The starting design was a nanobody modelled against the bacterial UPF0178 protein SAMEA3545291_00147. It lay across target helices and neighbouring loops, using all three complementarity-determining regions (CDRs) and part of its framework.

Target sequence: MQIFVDADACPVVDIVEKTARKYQIPVTLLCDTNHILTSGYSEVVVVGAGADAVDYKLISLCRRGDIVVTQDYGVAAMALGKSAYAIHQSGKWYTDENIDQMLMERHLNKKARRASHKNHLKGPKKRTEEDDERFAQSFEQLIKAALKETVKTYIP

Starting design: QLQLQESGPGLVKPSETLSLTCTVSGGSVSATQVLWSWIRQPPGKGLEWIGHILNFGVADYNPSLENRVTISVDTSKNQFSLKLSSVTAADTAVYYCARLDIYPGRGEPRDYRGQGTLVTVSS

Folding the sequences together gives this model.
């Protein structure tokens, strides 16, 4: 089991590393040349700037049973297609049951936003300590669930 | 070749603690990406997962047993252990220790299991 993080503008990198260290699970942080990261725990993979370069590299490395941290529903869908697990930075698990609905909602929201021509004055809500705790608990539960699936494949 | 061997008392009195040790040879209990696991098979029933531990003491247990079970690792002896408290006749089973690889090598076995040891709970 490995963990791959789309680390560009990812607010949960420290939480992922803290939790993964507890389980001794390798973490790979993928970033572009404009947002180079350093880590004492994780491998850092720097990819060239460009559309989808990080996403393509992340999915090329991902294997069955790995965990992907991403805010991109397309990347999440591809990870699920490889029988990996995927989680959003809010702590929401991507599943085969919800991914099509989430992609449809994203499409409809984009269409509705373009049709309205209105600027919303509200920026994104500031991330809170409660948001971090929610992600940390959900991410650890995802690790435990993925490990239990490994047990099911060995025990008939 | 990796081998796992269960050891411990074959007879336990009701209300006492069942204690088993798995000795690992031909490999290290400190191996990464491994679930050191305990499994049991009650007479005439299927396999039941008891729990597992990673080498650094992170454990997870079957919810039906979690209040009575402890799994631990002793790296100095290359062993891992099971304790099941407050046993009843329902805990009579063949107990297996196992190594479950999260990422088995291509063409390698995905699991290693001991021969099993019968533990009978009786007065």
């Amino acid at each position: 089991m490995q963990i791959f993080v789309d680390a560009d503008a990812c607010p949960v990198v420290d939480i992922v590393e803290k939790t993964a260290r507890k389980y001794q699970i390798p973490v790979t942080l993928l970033c572009d040349t404009n947002h180079i990261l350093t880590s004492g725990y994780s491998e850092v993979v720097v990819v060239g700037a460009g559309a989808d370069a990080v996403d393509y590299k992340l999915i090329s490395l991902c294997r069955r049973g790995d965990i992907v941290v991403t805010q991109d529903y397309g990347v999440a869908a591809m990870a699920l297609g490889k029988s990996a697990y995927a989680i959003h930075q809010s702590g929401k698990w991507y599943t085969d049951e919800n991914i099509d609905q989430m992609l449809m909602e994203r499409h409809l929201n984009k269409k509705a936003r373009r049709a309205s021509h209105k600027n919303h004055l509200k920026g994104p809500k500031k991330r809170t300590e409660e948001d971090d705790e929610r992600f940390a608990q959900s991410f650890e539960q995802l690790i435990k669930a993925a490990l239990k699936e490994t047990v099911k494949t060995y025990i008939p | 070749q990796l081998q796992l061997q269960e050891s411990g008392p074959g007879l336990v009195k009701p209300s006492e603690t069942l204690s088993l040790t798995c000795t690992v040879s031909g490999g290290s209990v400190s191996a990464t990406q491994v679930l050191w696991s305990w499994i049991r098979q009650p007479p005439g029933k299927g396999l039941e997962w008891i729990g597992h531990i990673l080498n650094f003491g992170v454990a997870d247990y079957n919810p039906s047993l979690e209040n009575r079970v402890t799994i631990s690792v002793d790296t100095s002896k290359n062993q891992f252990s099971l304790k099941l408290s407050s046993v009843t006749a329902a805990d009579t089973a063949v107990y297996y220790c196992a190594r479950l690889d999260i990422y088995p090598g291509r063409g390698e076995p995905r699991d290693y299991r001991g021969q099993g040891t019968l533990v009978t709970v009786s007065s």

All structures and effects came from computing and comparing predicted interfaces, not from measurement. Numbering is sequential along each chain rather than by an antibody scheme, and residues belong to the binder unless assigned to the target.

In CDR1, Q33 met target M1 and L35 rested on target T150. CDR2 lay along target K22, Y23 and Q24, while framework residues I39 and W49 together covered target K148, V151 and I155. CDR3 reached target M1 and R63 and gathered around target Y154. Each design was made from, and compared with, the best so far, termed the incumbent.

The first design combined Q to N at position 33 with F to H at position 56. Q33 had hydrogen-bonded to the backbone of target M1, and F56 had rested against target Q24. The pair was predicted to diminish binding. The shorter N33 met target P26 instead, while H56 bonded to the backbone of target K22 and N55 to target Q24. Losing target M1 may have outweighed these gains, although neither mutation was isolated.

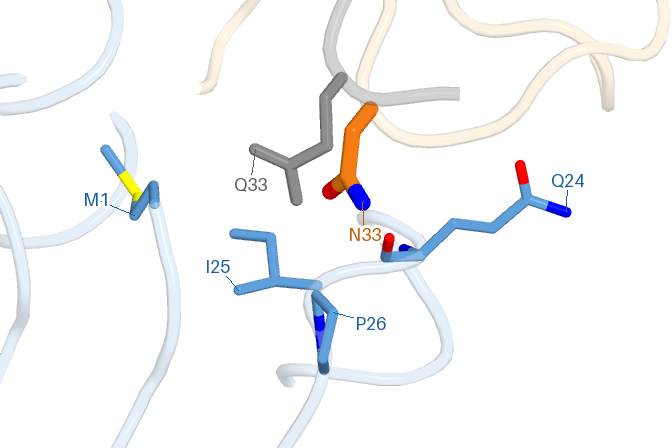
Q to N at position 33, with the old side chain in gray, the new in orange, and target M1, Q24, I25 and P26 in blue. Throughout, dashed lines are the polar contacts of just the one model drawn; some don't hold up in repeat predictions, and the text doesn't count them.

V to I at position 58 enlarged a CDR2 residue lying against target K22 and Y23. The mutation was predicted to be neutral and was not kept. Isoleucine touched the same residues, so its extra carbon apparently added little.

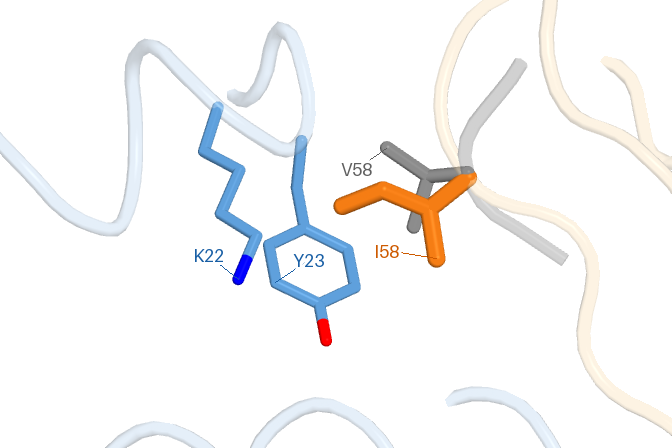
V to I at position 58, beside target K22 and Y23.

The next design paired D to E at position 60 with R to A at position 110. D60 had formed a salt bridge with target K148, while R110 had lain against target Y154 and made a backbone hydrogen bond to it. The modelled interaction became much weaker. The nanobody could not be placed reliably, leaving no contacts to show which mutation was responsible.

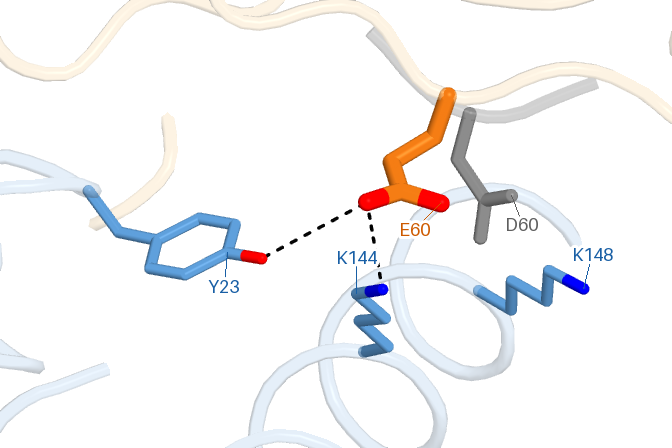
D to E at position 60, with target Y23, K144 and K148.

T to N at position 32 accompanied D to S at position 101. T32 had lacked a steady partner, whereas the backbone of D101 had hydrogen-bonded to target Y154. The predicted effect was negative. N32 only grazed target Q24, and S101 lost the bond and merely brushed target T150. Since serine offers the same backbone groups, the loss suggested a change in the shape or placement of CDR3.

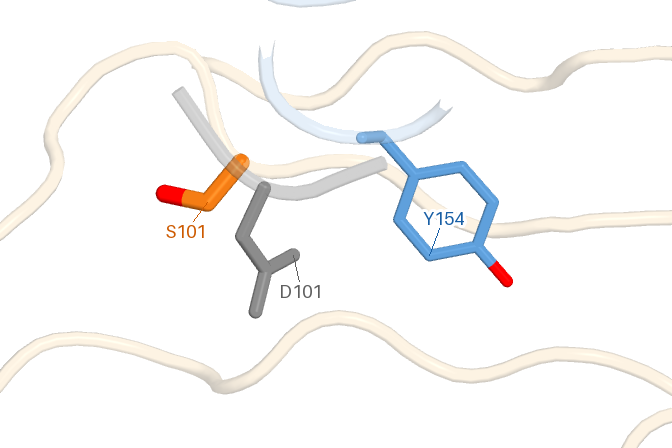
D to S at position 101, near target Y154.

D to Y at position 101 then altered that same partner of target Y154 alone. This was expected to reduce affinity, and no dependable arrangement of the complex emerged. With both a small and a bulky replacement appearing in poorer designs, aspartate may have helped hold the loop in position.

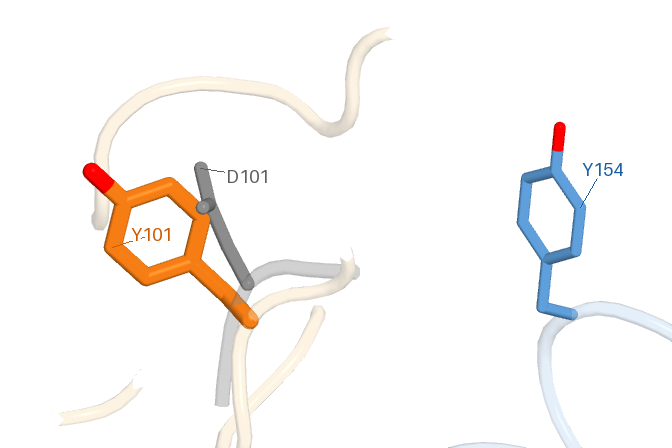
D to Y at position 101, near target Y154.

Another design joined Q to M at position 33 with H to I at position 52. Q33 had bonded to the backbone of target M1, and H52 had lightly touched target L147 and V151. Together they were predicted to be strongly deleterious, and the binding geometry became uncertain. Both replaced hydrogen-bonding side chains with hydrophobic ones, but the cost could not be assigned to either.

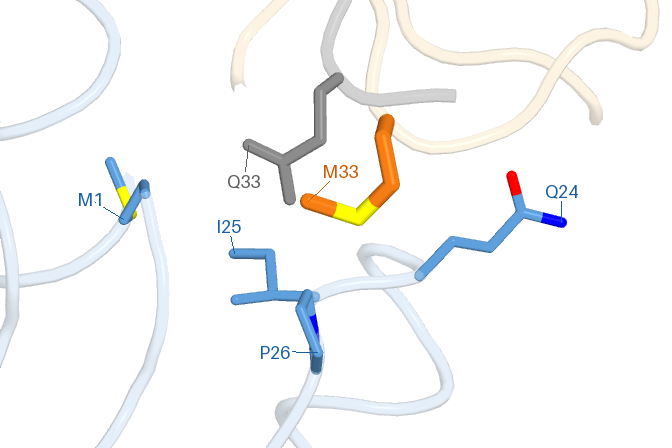
Q to M at position 33, with target M1, Q24, I25 and P26.

L to Y at position 54 changed a CDR2 residue in glancing contact with target Y23 and L147. It was predicted to diminish binding sharply. No trustworthy placement was obtained, although a plausible inference was that the larger, rigid ring could not fit where leucine had.

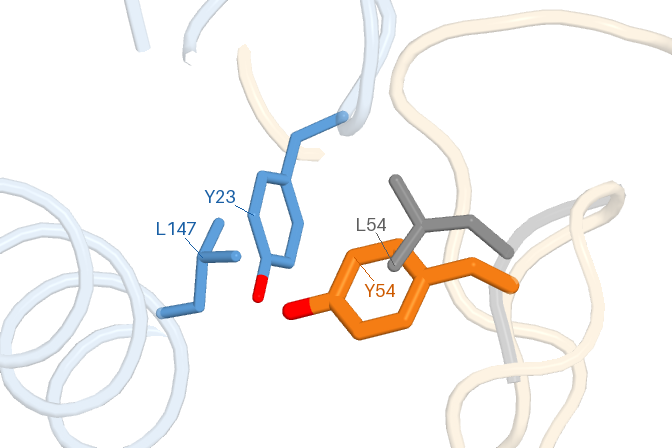
L to Y at position 54, beside target Y23 and L147.

In CDR3, Y to W at position 103 was combined with D to A at position 111. Y103 had leaned on target R63, and D111 on target Y154. The pair was predicted to boost binding, and this design became the incumbent. W103 lay against target R64 and formed a backbone-to-backbone hydrogen bond with target M1. A111 stayed on target Y154, which gained a bond from the backbone of P109, while R106 came near the like-charged target R63. Alanine may have suited the aromatic surface better than a carboxylate, which is costly to strip of water, but the two contributions were not separated.

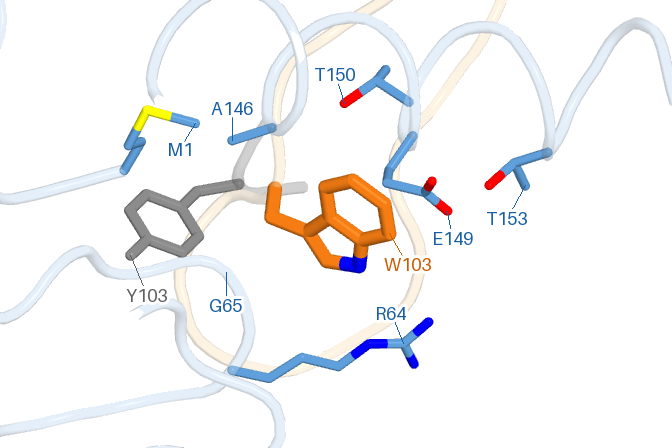
Y to W at position 103, among target residues including M1, R64 and T150.

On this background, L to I at position 100 was made with R to Y at position 110. L100 had packed against target V151 and Y154, and the backbone of R110 had bonded to the latter. The predicted effect was strongly negative. I100 only skimmed target T150 and V151, Y110 touched target Y154 without the bond, and W103 lost its bond to target M1. Isoleucine's branching near the backbone, the new ring, or both may have unsettled CDR3.

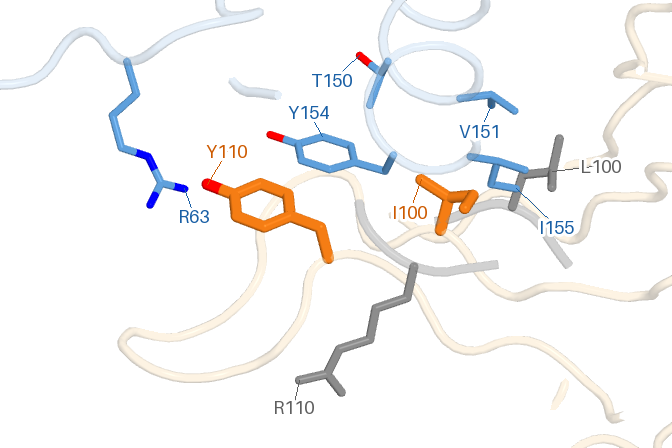
L to I at position 100 and R to Y at position 110, with target R63, T150, V151, Y154 and I155.

F to N at position 56 replaced the ring resting on target Q24 with a small amide. The modelled interaction grew stronger, and the mutation was carried forward. N56 hydrogen-bonded to the backbone of target K22, and the nanobody shifted, letting N55 and the backbone of Q33 bond to target Q24. Q33 gave up its bond to target M1, and some packing on target T150 and I155 was lost. This edge of the target apparently favored a hydrogen-bonding partner; histidine had reached the same backbone earlier, but its companion mutation may have masked any benefit.

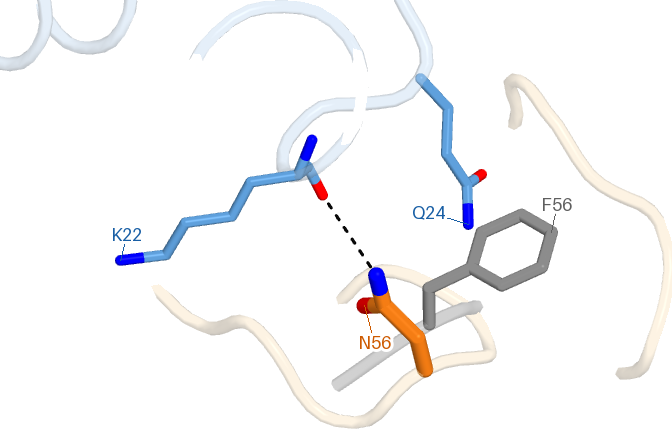
F to N at position 56, beside target K22 and Q24.

V to E at position 58 came with W to Y at position 103. In the shifted incumbent, V58 touched target K22 and Y23, and W103 touched target Q2 and P26. Predicted binding was essentially unchanged, and the incumbent stood. Y103 preserved the packing, while E58 added a salt bridge to target K22 and a hydrogen bond to target Y23. Repulsion from nearby target E140 may have offset these additions.

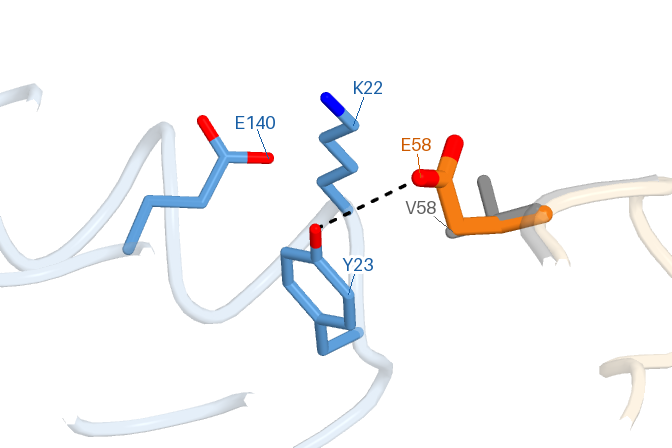
V to E at position 58, with target K22, Y23 and E140.

The following design carried N to D at position 55 and A to S at position 111. N55 had hydrogen-bonded to target Q24, and A111 had sat against target Y154 and I155. The combination was predicted to be neutral and was set aside. D55 kept its bond, and S111 bonded to the backbone of target Y154 while still touching target I155. The new bond perhaps only repaid the hydroxyl's lost contact with water.

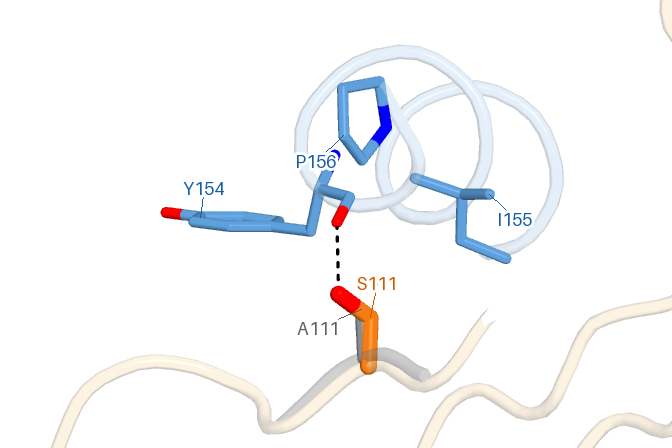
A to S at position 111, beside target Y154, I155 and P156.

D to F at position 60 exchanged an acid, by then resting against target K144, for an aromatic ring. This was expected to reduce affinity greatly. F60 turned to target Y23 and L147, while L35 lost contact with target L147, and A98 and A111 with target I155. The ring seemingly disturbed the wider packing, besides removing a charge suited to the nearby target lysines.

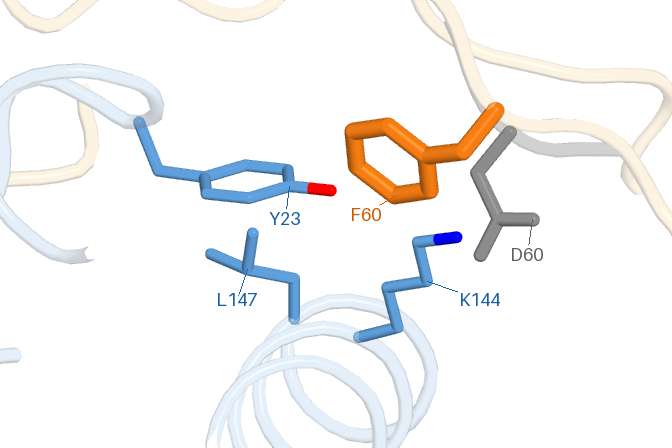
D to F at position 60, with target Y23, K144 and L147.

L to E at position 54 and N to D at position 56 were introduced together. L54 had lain on target Y23, and N56 had bonded to the backbone of target K22. The modelled interaction weakened severely, with no reliable structure to interpret. On chemical grounds, glutamate would be a poor substitute for a hydrophobic contact, and aspartate could not donate a hydrogen bond to a backbone carbonyl.

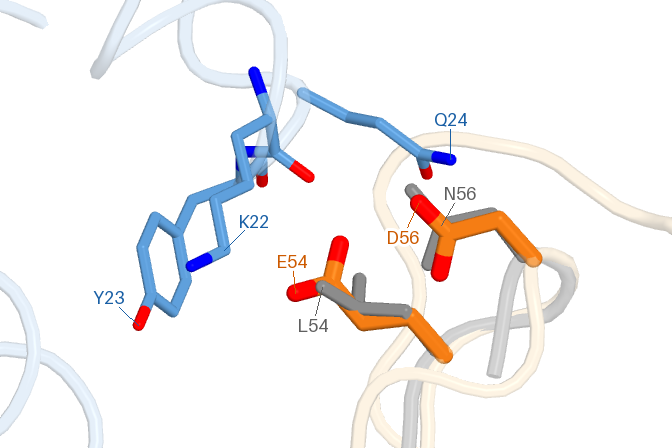
L to E at position 54 and N to D at position 56, laid onto the incumbent's pose beside target K22, Y23 and Q24.

G to R at position 107 added a long, positive side chain where CDR3 just brushed target R63. The predicted effect was negligible, and glycine was retained. R107 remained in marginal contact, perhaps too peripheral for the like charges to matter.

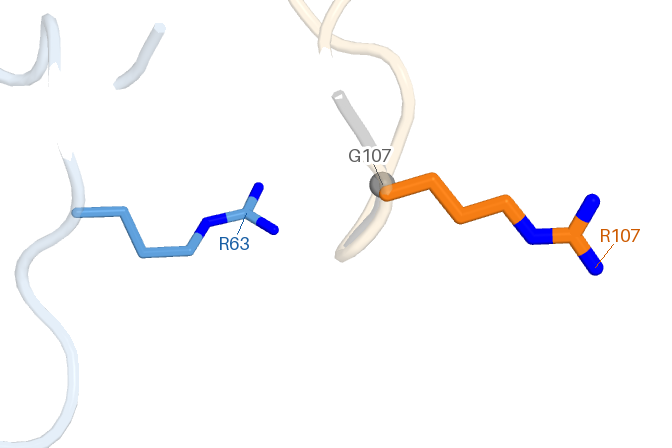
G to R at position 107, near target R63.

G to Y at position 107 placed a ring at the same fringe of target R63. Affinity was expected to stay about level, so the incumbent remained. Tyrosine also scarcely reached the target, suggesting that side chains here mostly faced solvent.

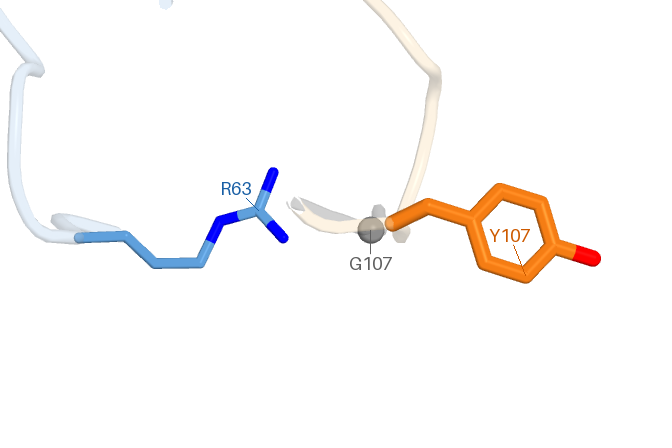
G to Y at position 107, near target R63.

W to Y at position 103 was next paired with R to G at position 106. W103 had rested on target Q2 and P26, and R106 had stood near target R63. The pair was predicted to be beneficial, and both mutations were kept. Y103 retained the packing and added a hydrogen bond to target Q2, while the backbone of G106 bonded to target R63. L100 and I102 gained contacts with target Y154 and M1, respectively. Relief of charge repulsion was a likely contributor, since Y103 had earlier appeared in a neutral pair, but neither mutation was tested alone.

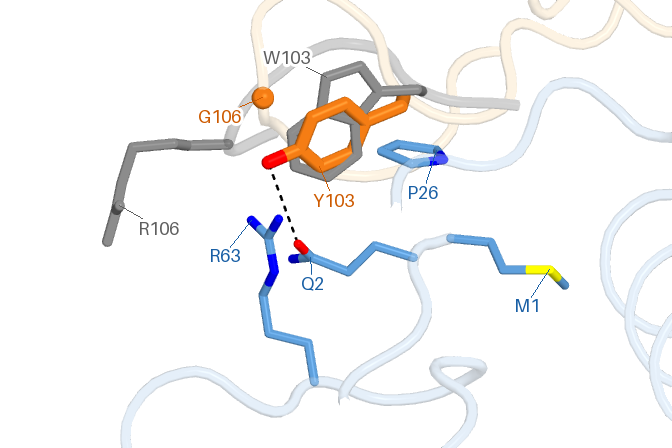
W to Y at position 103 and R to G at position 106, with target M1, Q2, P26 and R63.

This design was the best of the series and was predicted to bind far more strongly than the start. With position 103 back to tyrosine, it differed by F to N at position 56, R to G at position 106 and D to A at position 111, and its interface was modelled with confidence.

Final design: QLQLQESGPGLVKPSETLSLTCTVSGGSVSATQVLWSWIRQPPGKGLEWIGHILNNGVADYNPSLENRVTISVDTSKNQFSLKLSSVTAADTAVYYCARLDIYPGGGEPRAYRGQGTLVTVSS

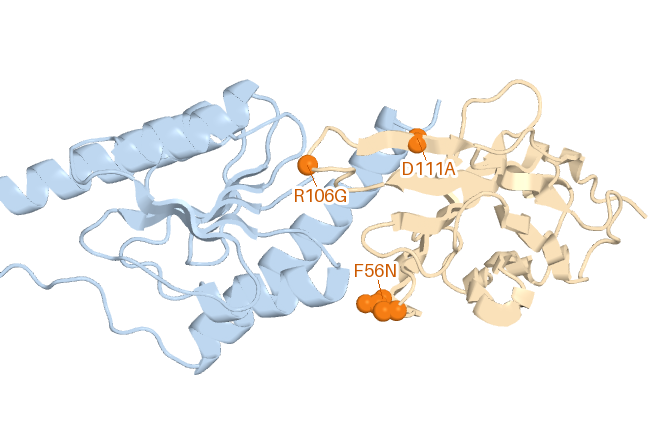
The whole final complex, with the target in pale blue, the binder in pale orange and the side chains differing from the start as orange spheres.

Overall, the predictions favored a largely hydrophobic core, in which L35, I39, W49, L100, I102, P109 and a small, uncharged residue at position 111 covered target L147, V151, Y154 and I155. Around it they favored polar partners: N56 for the backbone of target K22, Q33 and asparagine or aspartate at position 55 for target Q24, and D60 for a salt bridge with target K144. An aromatic residue at position 103 suited target Q2 and P26, leucine at position 54 suited target Y23, and glycine at position 106 suited target R63. Positions 58 and 107 tolerated the substitutions tried. The predictions argued against aromatic bulk at positions 54 and 60 and against replacing D101. Less certainly, because the mutations came in pairs, they also disfavored acids at positions 54 and 56, a positive charge at position 106, and changes to Q33, L100 or R110.